# Fitting a minibinder to YALI0F18403p

The binding site on the fungal protein YALI0F18403p poses a problem of mixed chemistry. Exposed hydrophobic side chains lie across its strands and loops, with lysine, arginine and histidine close by. A binder must cover the greasy surface while accommodating these polar neighbours.

Target sequence: MKIKIKTLIGKEIEMDVEPEDQISVLKEKIEELEGIPPAQQRLVFTGKQLQDEKTIAENKIEAGASLHLVLALRGGN

Starting minibinder, 92 residues: SYLERQLTNILNEAIRRVRGKSAKTIKAIAKEVLNSKEFKDIFKRGGVSDKMTQTIIDNFLETLKEFDDEHAEGLFELLSGSVVMIFKKLSQ

Predicted starting complex, target first:
């Protein structure tokens, strides 16, 4: 199924996922496409941050859903 | 840089203002701070286009819109840190 991921700068990333995929797999796909390490990624959907060990289906994410990608920038020196 | 420090100071002050507040109040504070001339002028002086600045503002507020009282303060802090890093990248 297709989902959209939107960043603060307005970039929209579209990708195919399966209901059984864990959120960690989604973060790895984002790294492959955008070069952002999963440890720096925070995915937000319907008012909460998504946990790596949960699946797409467990978060009730359906085809055409929009997620927000927020970068964890506080670890930078 | 001086501009990064100014931006950080504005957002840290806002973080202090949102502590203990409802999601509704936090969203109102976010809207006030991000739409302020002071905030926008920092981005302009850093060489960020008005269009990109507005895009960042709109997406910040959109992301925060869905959070409840329990999560809104933490999300505001997360988004604020991300804005500073984005500014650093764009203003180079």
């Amino acid at each position: 199924m297709k989902i959209k991921i939107k960043t603060l700068i307005g970039k929209e990333i579209e990708m195919d996922v399966e209901p059984e995929d864990q959120i960690s797999v989604l973060k790895e796909k984002i790294e492959e496409l955008e070069g952002i390490p999963p440890a720096q990624q925070r995915l937000v959907f319907t008012g909460k941050q998504l946990q790596d060990e949960k699946t797409i289906a467990e978060n009730k994410i359906e085809a055409g859903a929009s997620l927000h990608l927020v970068l964890a920038l506080r670890g930078g020196n | 840089s001086y501009l990064e420090r100014q931006l950080t100071n504005i957002l840290n002050e806002a973080i202090r203002r949102v502590r203990g507040k409802s999601a509704k109040t936090i969203k109102a504070i976010a809207k006030e701070v991000l739409n302020s001339k002071e905030f926008k002028d920092i981005f302009k002086r850093g060489g960020v286009s008005d269009k990109m600045t507005q895009t960042i503002i709109d997406n910040f507020l959109e992301t925060l819109k869905e959070f409840d009282d329990e999560h809104a303060e933490g999300l505001f802090e997360l988004l604020s840190g991300s804005v500073v890093m984005i500014f650093k990248k764009l203003s180079q």

The binder initially lays helix 4 against target Lys6, Leu8, Ile9, Val44 and His68, and helix 5 against target Leu8, Ile9, Arg42 and the stretch from Val70 to Leu73. Every structure and effect on binding described here comes from computation rather than experiment. Each mutant is compared with the parent, meaning the best design so far, and all mutations are in the binder.

Mutant 1. With Leu79 changed to Arg, the target is predicted to be engaged far worse. The leucine rests on target Leu8 and Val70, whereas the mutant cannot be placed reliably on the target. The likely cause is the cost of burying a charge between hydrophobic side chains.

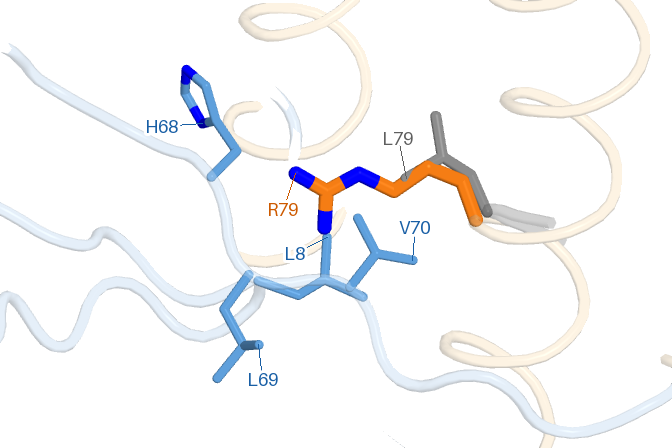
Leu79 to Arg near target Leu8 and Val70, with the old side chain gray, the new one orange and target residues blue. The close-ups each come from a single predicted structure, whose polar contacts are dashed; only those that persist from model to model count as bonds in the text.

Mutant 2. For Ile86 to Tyr, modelled binding is about the same, and the parent stays. Tyrosine keeps the contacts with target Leu8 and Ile9 and also reaches Leu71. There seems to be room for a ring, but added contact need not bring a gain.

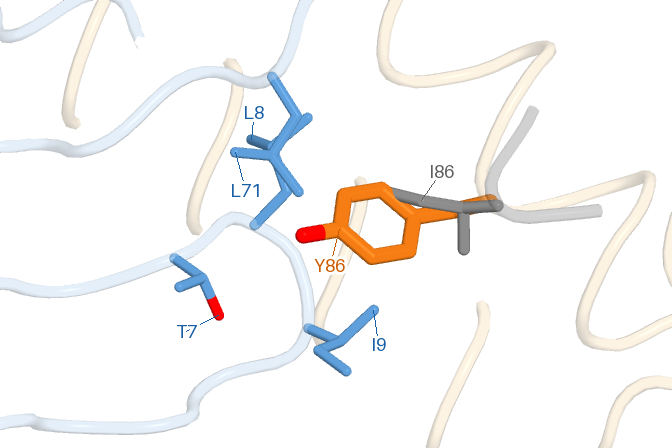
Ile86 to Tyr beside target Leu8, Ile9 and Leu71.

Mutant 3. One would expect Glu66 to Ser, Ser82 to Ile and Met85 to Val together to weaken binding greatly. In the parent, Glu66 grazes target Thr46 and Gly47, Ser82 skims Leu8, Val70 and Leu71, and Met85 meets Leu73. No dependable complex emerges, perhaps because isoleucine crowds the serine's space.

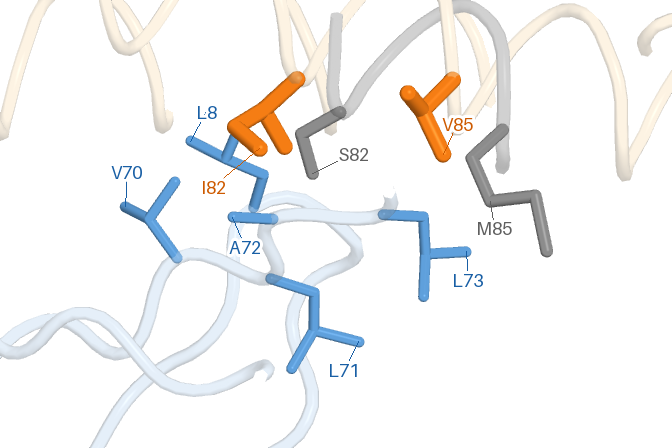
Ser82 to Ile and Met85 to Val near target Leu8, Val70 and Leu73.

Mutant 4. Combining Met52 to Val, Thr55 to Gln and Met85 to Phe hurts predicted binding. Phe85 adds target Leu71 to the existing Leu73 contact, but Val52 lets go of target Ile9 and Gln55 only brushes it. Uncovering Ile9 may outweigh anything the ring offers.

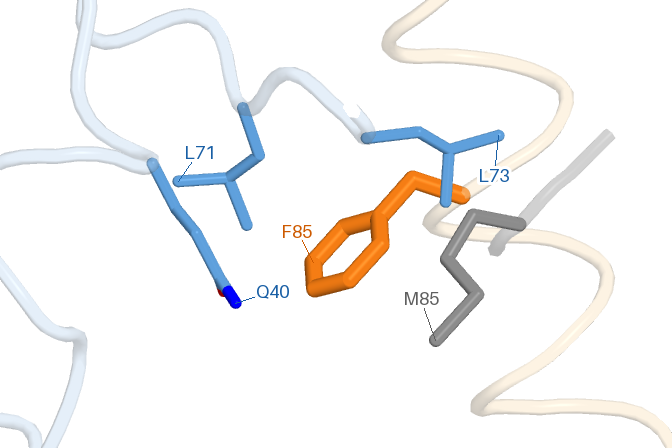
Met85 to Phe beside target Leu71 and Leu73.

Mutant 5. The sequence containing Leu75 to Lys is predicted to bind more loosely. A faint contact with target Val44 gives way to a hydrogen bond with Gln49. Elsewhere, binder Glu66 and Met85 gain contacts, while Glu62 loses target His68 and Phe67 loses target Lys48. The new bond may not repay partly removing lysine from water.

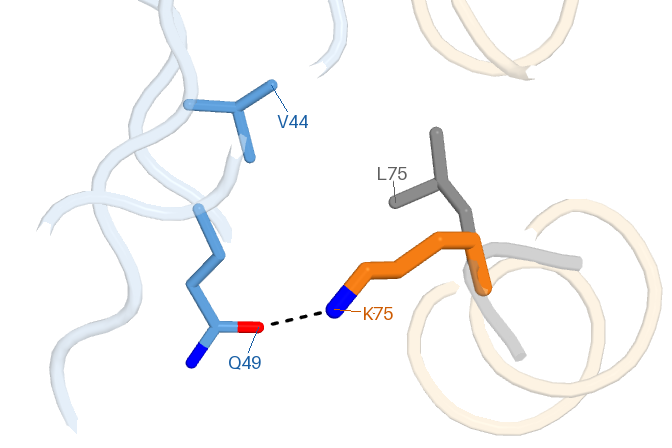
Leu75 to Lys near target Val44 and Gln49.

Mutant 6. With Glu66 to His and Ser82 to Val in place, modelled engagement is far worse. Both original residues touch the target only lightly, yet the mutant finds no convincing binding position. Branching at position 82 is again suspect, although position 66 changes both times too.

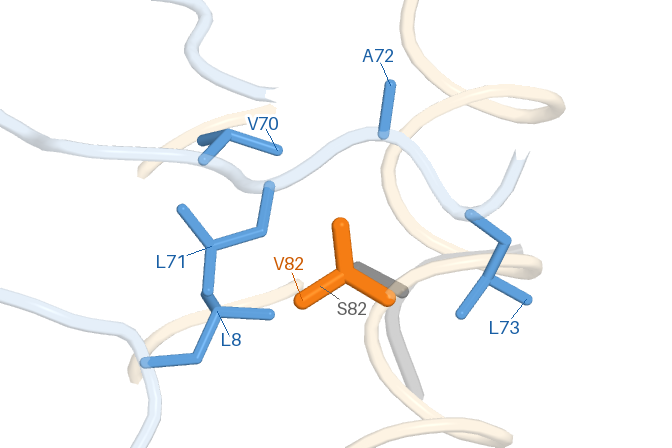
Ser82 to Val near target Leu8, Val70 and Leu71.

Mutant 7. For Leu78 to Ile with Leu79 to Lys, the prediction is much poorer binding. The parent's Leu78 lies against target Arg42, Val70 and Ala72, and its Leu79 against Leu8 and Val70. The mutant's placement is uncertain, but the result fits the earlier difficulty with charge at position 79.

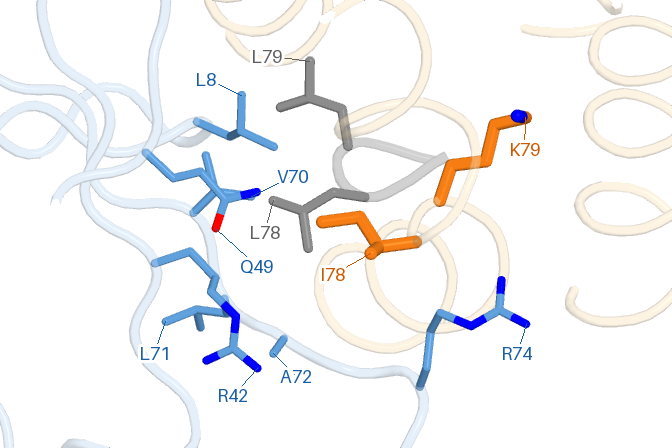
Leu78 to Ile and Leu79 to Lys, overlaid on the parent's pose, near target Leu8, Arg42 and Val70.

Mutant 8. One would expect far weaker binding from Ile56 to Leu, Leu79 to Met and Ser82 to Trp. The original residues face target Ile9, Leu8 and Val70, and no trustworthy arrangement replaces theirs. The first two mutations are chemically mild, so tryptophan's bulk is the likeliest, though unproven, cause.

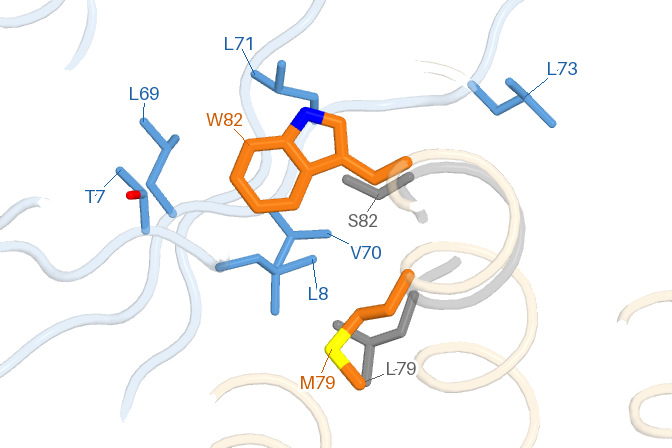
Ser82 to Trp and Leu79 to Met near target Leu8, Val70 and Leu71.

Mutant 9. Together, Glu62 to Lys, Leu78 to Gln and Leu79 to Phe badly hurt predicted binding. They reverse the charge that pairs with target Lys6 and replace both leucines covering target Val70. The resulting complex is too uncertain to show which matters most.

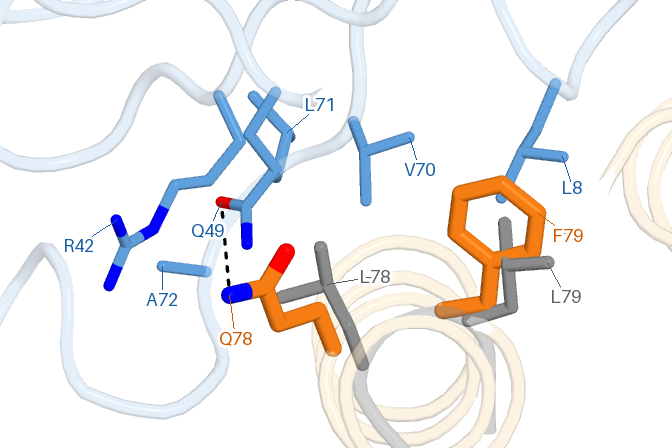
Leu78 to Gln and Leu79 to Phe near target Leu8, Arg42 and Val70.

Mutant 10. The sequence containing Glu62 to Asn and Thr63 to Ser is computed to bind far more loosely. Asn62 loses the salt bridge to target Lys6 and the contact with His68. Ser63, lacking threonine's methyl group, gives up packing against target Val44 and His68, along with the hydrogen bond to that histidine. Either mutation could be responsible.

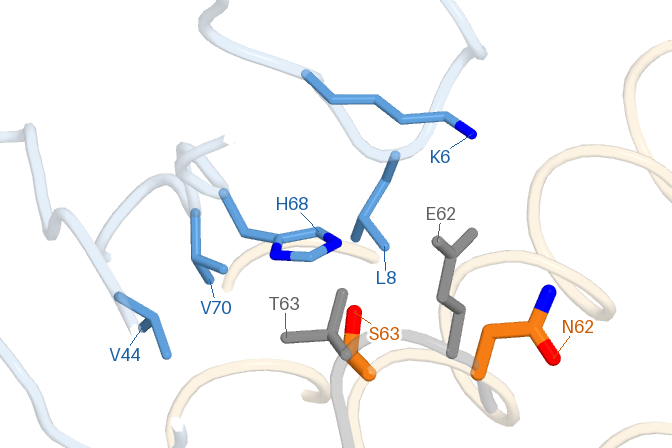
Thr63 to Ser and Glu62 to Asn near target Lys6, Val44 and His68.

Mutant 11. With Glu4 to Val and Glu66 to Asp in place, predicted engagement improves, and this becomes the parent. The shorter Asp66 settles against target Thr46, which glutamate only grazes. Position 4 has no lasting target contact in either form, so the loop mutation is the more plausible contributor.

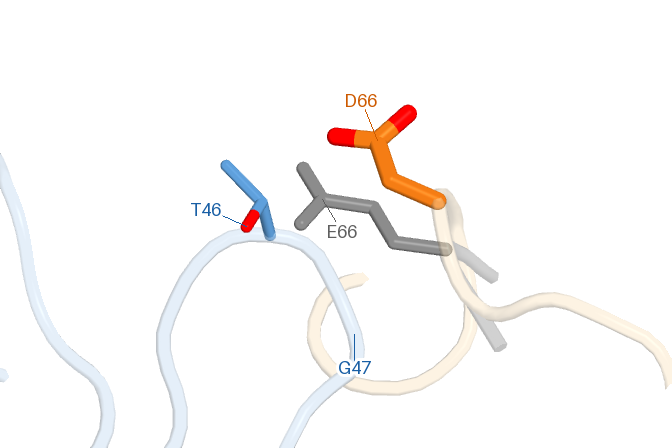
Glu66 to Asp beside target Thr46 and Gly47.

Mutant 12. For Thr63 to Leu with Gly74 to Ser, modelled binding is about the same, and neither is kept. Leucine still covers target Val44 and His68 without threonine's hydrogen bond, suggesting that nonpolar bulk can compensate. Position 74 loses its slight touch on target Gln49, and binder Glu62 leaves His68.

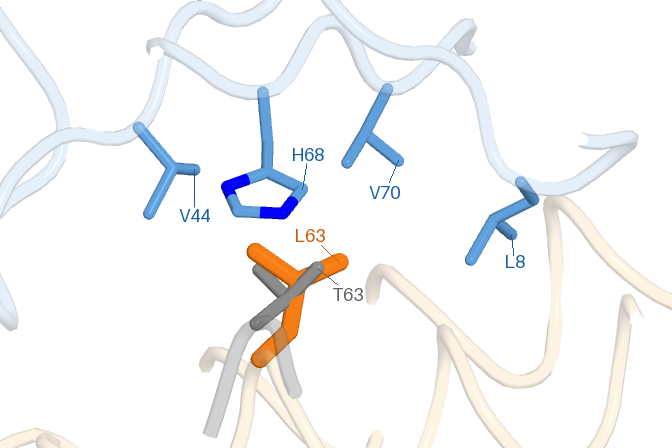
Thr63 to Leu near target Val44 and His68.

Mutant 13. One would expect Thr55 to Val with Met85 to Tyr to bind more weakly. Valine preserves the contact with target Ile9. Met85 in this parent spans target Leu71, Ala72 and Leu73, whereas tyrosine misses Ala72. A flexible chain may follow this stretch better than a rigid ring.

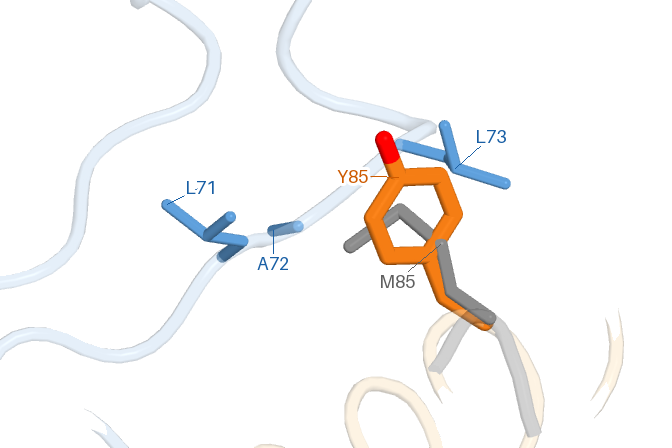
Met85 to Tyr beside target Leu71, Ala72 and Leu73.

Mutant 14. Combining Glu13 to Asn, Gly74 to Gln and Leu75 to Val helps predicted binding, and all three carry forward. Position 75 shifts its packing from target Val44 to Gln49. Position 74 still only brushes Gln49, and position 13 stays out of contact. Valine makes the visible difference, although its effect is not isolated.

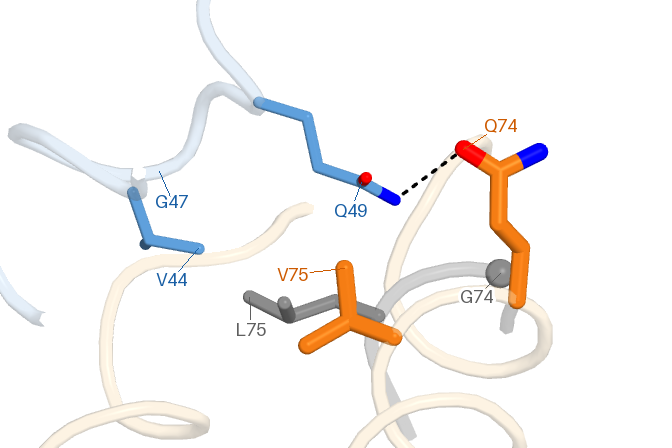
Leu75 to Val and Gly74 to Gln near target Val44 and Gln49.

Mutant 15. The sequence containing Ile56 to Arg, Phe60 to Ile and Glu77 to Asp is predicted to bind far more loosely. In the parent, Ile56 presses on target Ile9, Phe60 skims Leu8, and Glu77 has no steady partner. The mutant has no reliable placement. Charge beside Ile9 could explain this, as could disturbed packing within the binder around position 60.

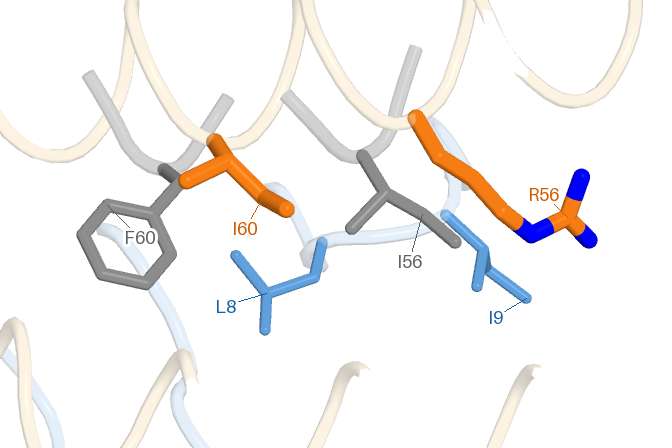
Ile56 to Arg and Phe60 to Ile near target Leu8 and Ile9.

Mutant 16. With Val75 to Leu, Glu77 to Ile and Leu78 to Lys in place, modelled engagement is worse. Leucine's packing against target Arg42 and Val70 is replaced by a lysine that bonds to Gln49 but probably repels Arg42. Position 75 loses its hold on Gln49, and binder Ser82 loses a hydrogen bond to the backbone of target Leu71.

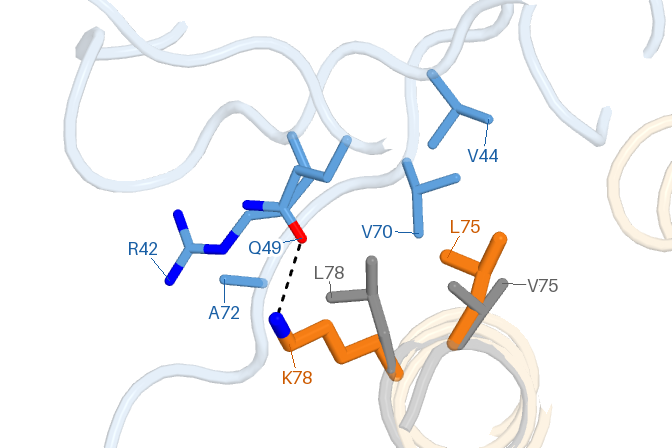
Leu78 to Lys and Val75 to Leu near target Arg42, Val44 and Gln49.

Mutant 17. For Glu77 to Tyr with Gly81 to Glu, the prediction is much weaker binding. Tyr77 makes no steady contact, Glu81 newly reaches target Leu73, and binder Glu62 regains its salt bridge to target Lys6. These contacts do not explain the decline.

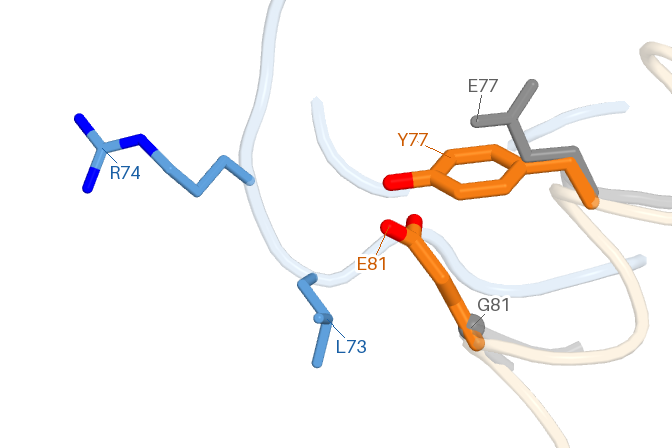
Gly81 to Glu and Glu77 to Tyr near target Leu73 and Arg74.

Mutant 18. One would expect the Glu77 to Val mutant to bind about as tightly as the parent, which stays. Neither side chain holds on to the target. This tolerance hints that position 81 is behind the previous result, although valine is an imperfect stand-in for tyrosine.

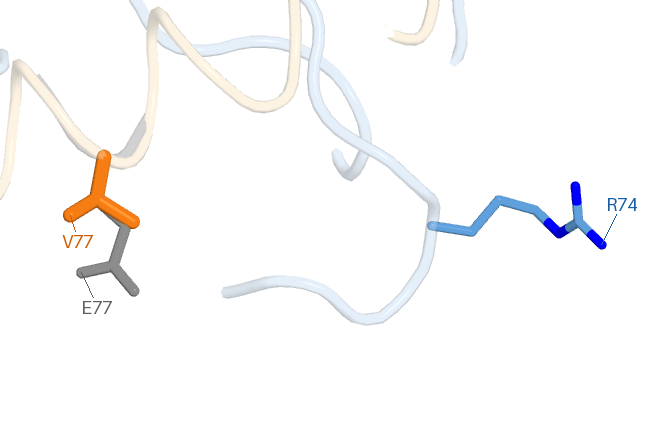
Glu77 to Val near target Arg74.

Mutant 19. Phe67 to Ala helps predicted binding and is kept. Phenylalanine touches target Val44, Gly47 and Lys48. Alanine retains only Gly47, while binder His71 now meets Lys48. Removing the ring may let the binder's loop sit more comfortably.

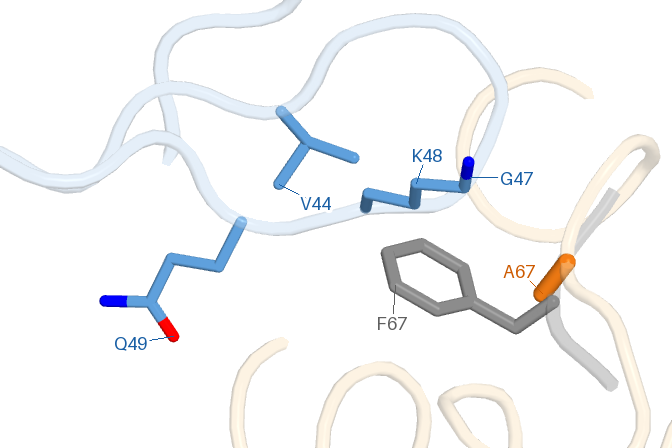
Phe67 to Ala near target Val44, Gly47 and Lys48.

Mutant 19 is the best of the series, with a confidently modelled interface and far better predicted binding than the start. It carries Glu4 to Val, Glu13 to Asn, Glu66 to Asp, Phe67 to Ala, Gly74 to Gln and Leu75 to Val.

Final sequence: SYLVRQLTNILNNAIRRVRGKSAKTIKAIAKEVLNSKEFKDIFKRGGVSDKMTQTIIDNFLETLKDADDEHAEQVFELLSGSVVMIFKKLSQ

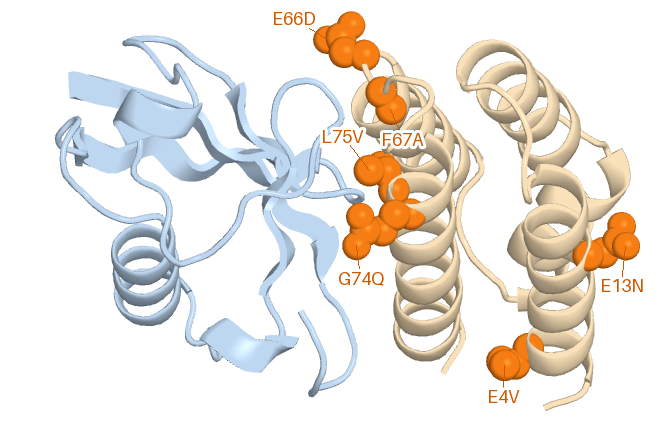
The final complex, with the target pale blue, the binder pale orange and side chains that differ from the start as orange spheres.

The predictions favor a hydrophobic centre: binder Leu78 and Leu79 over target Val70, Leu79 and Ile86 against target Leu8, and Met52, Thr55 and Ile56 around target Ile9. Flexible Met85 appears to suit target Leu71 to Leu73. Small polar residues supply hydrogen bonds, from Asn59 to target Lys6 and the nearby backbone, Thr63 to target His68, and Ser82 to the backbone of target Leu71. At the edge, the favored designs have compact side chains at binder positions 66, 67 and 75.

The predictions argue most directly against positive charge at binder positions 75 and 79. With less certainty, because the mutations come in groups, they also discourage positive charge at 56 and 78, enlarging Gly81 or Ser82, aromatic rings at 85, and shortening Glu62 and Thr63 together.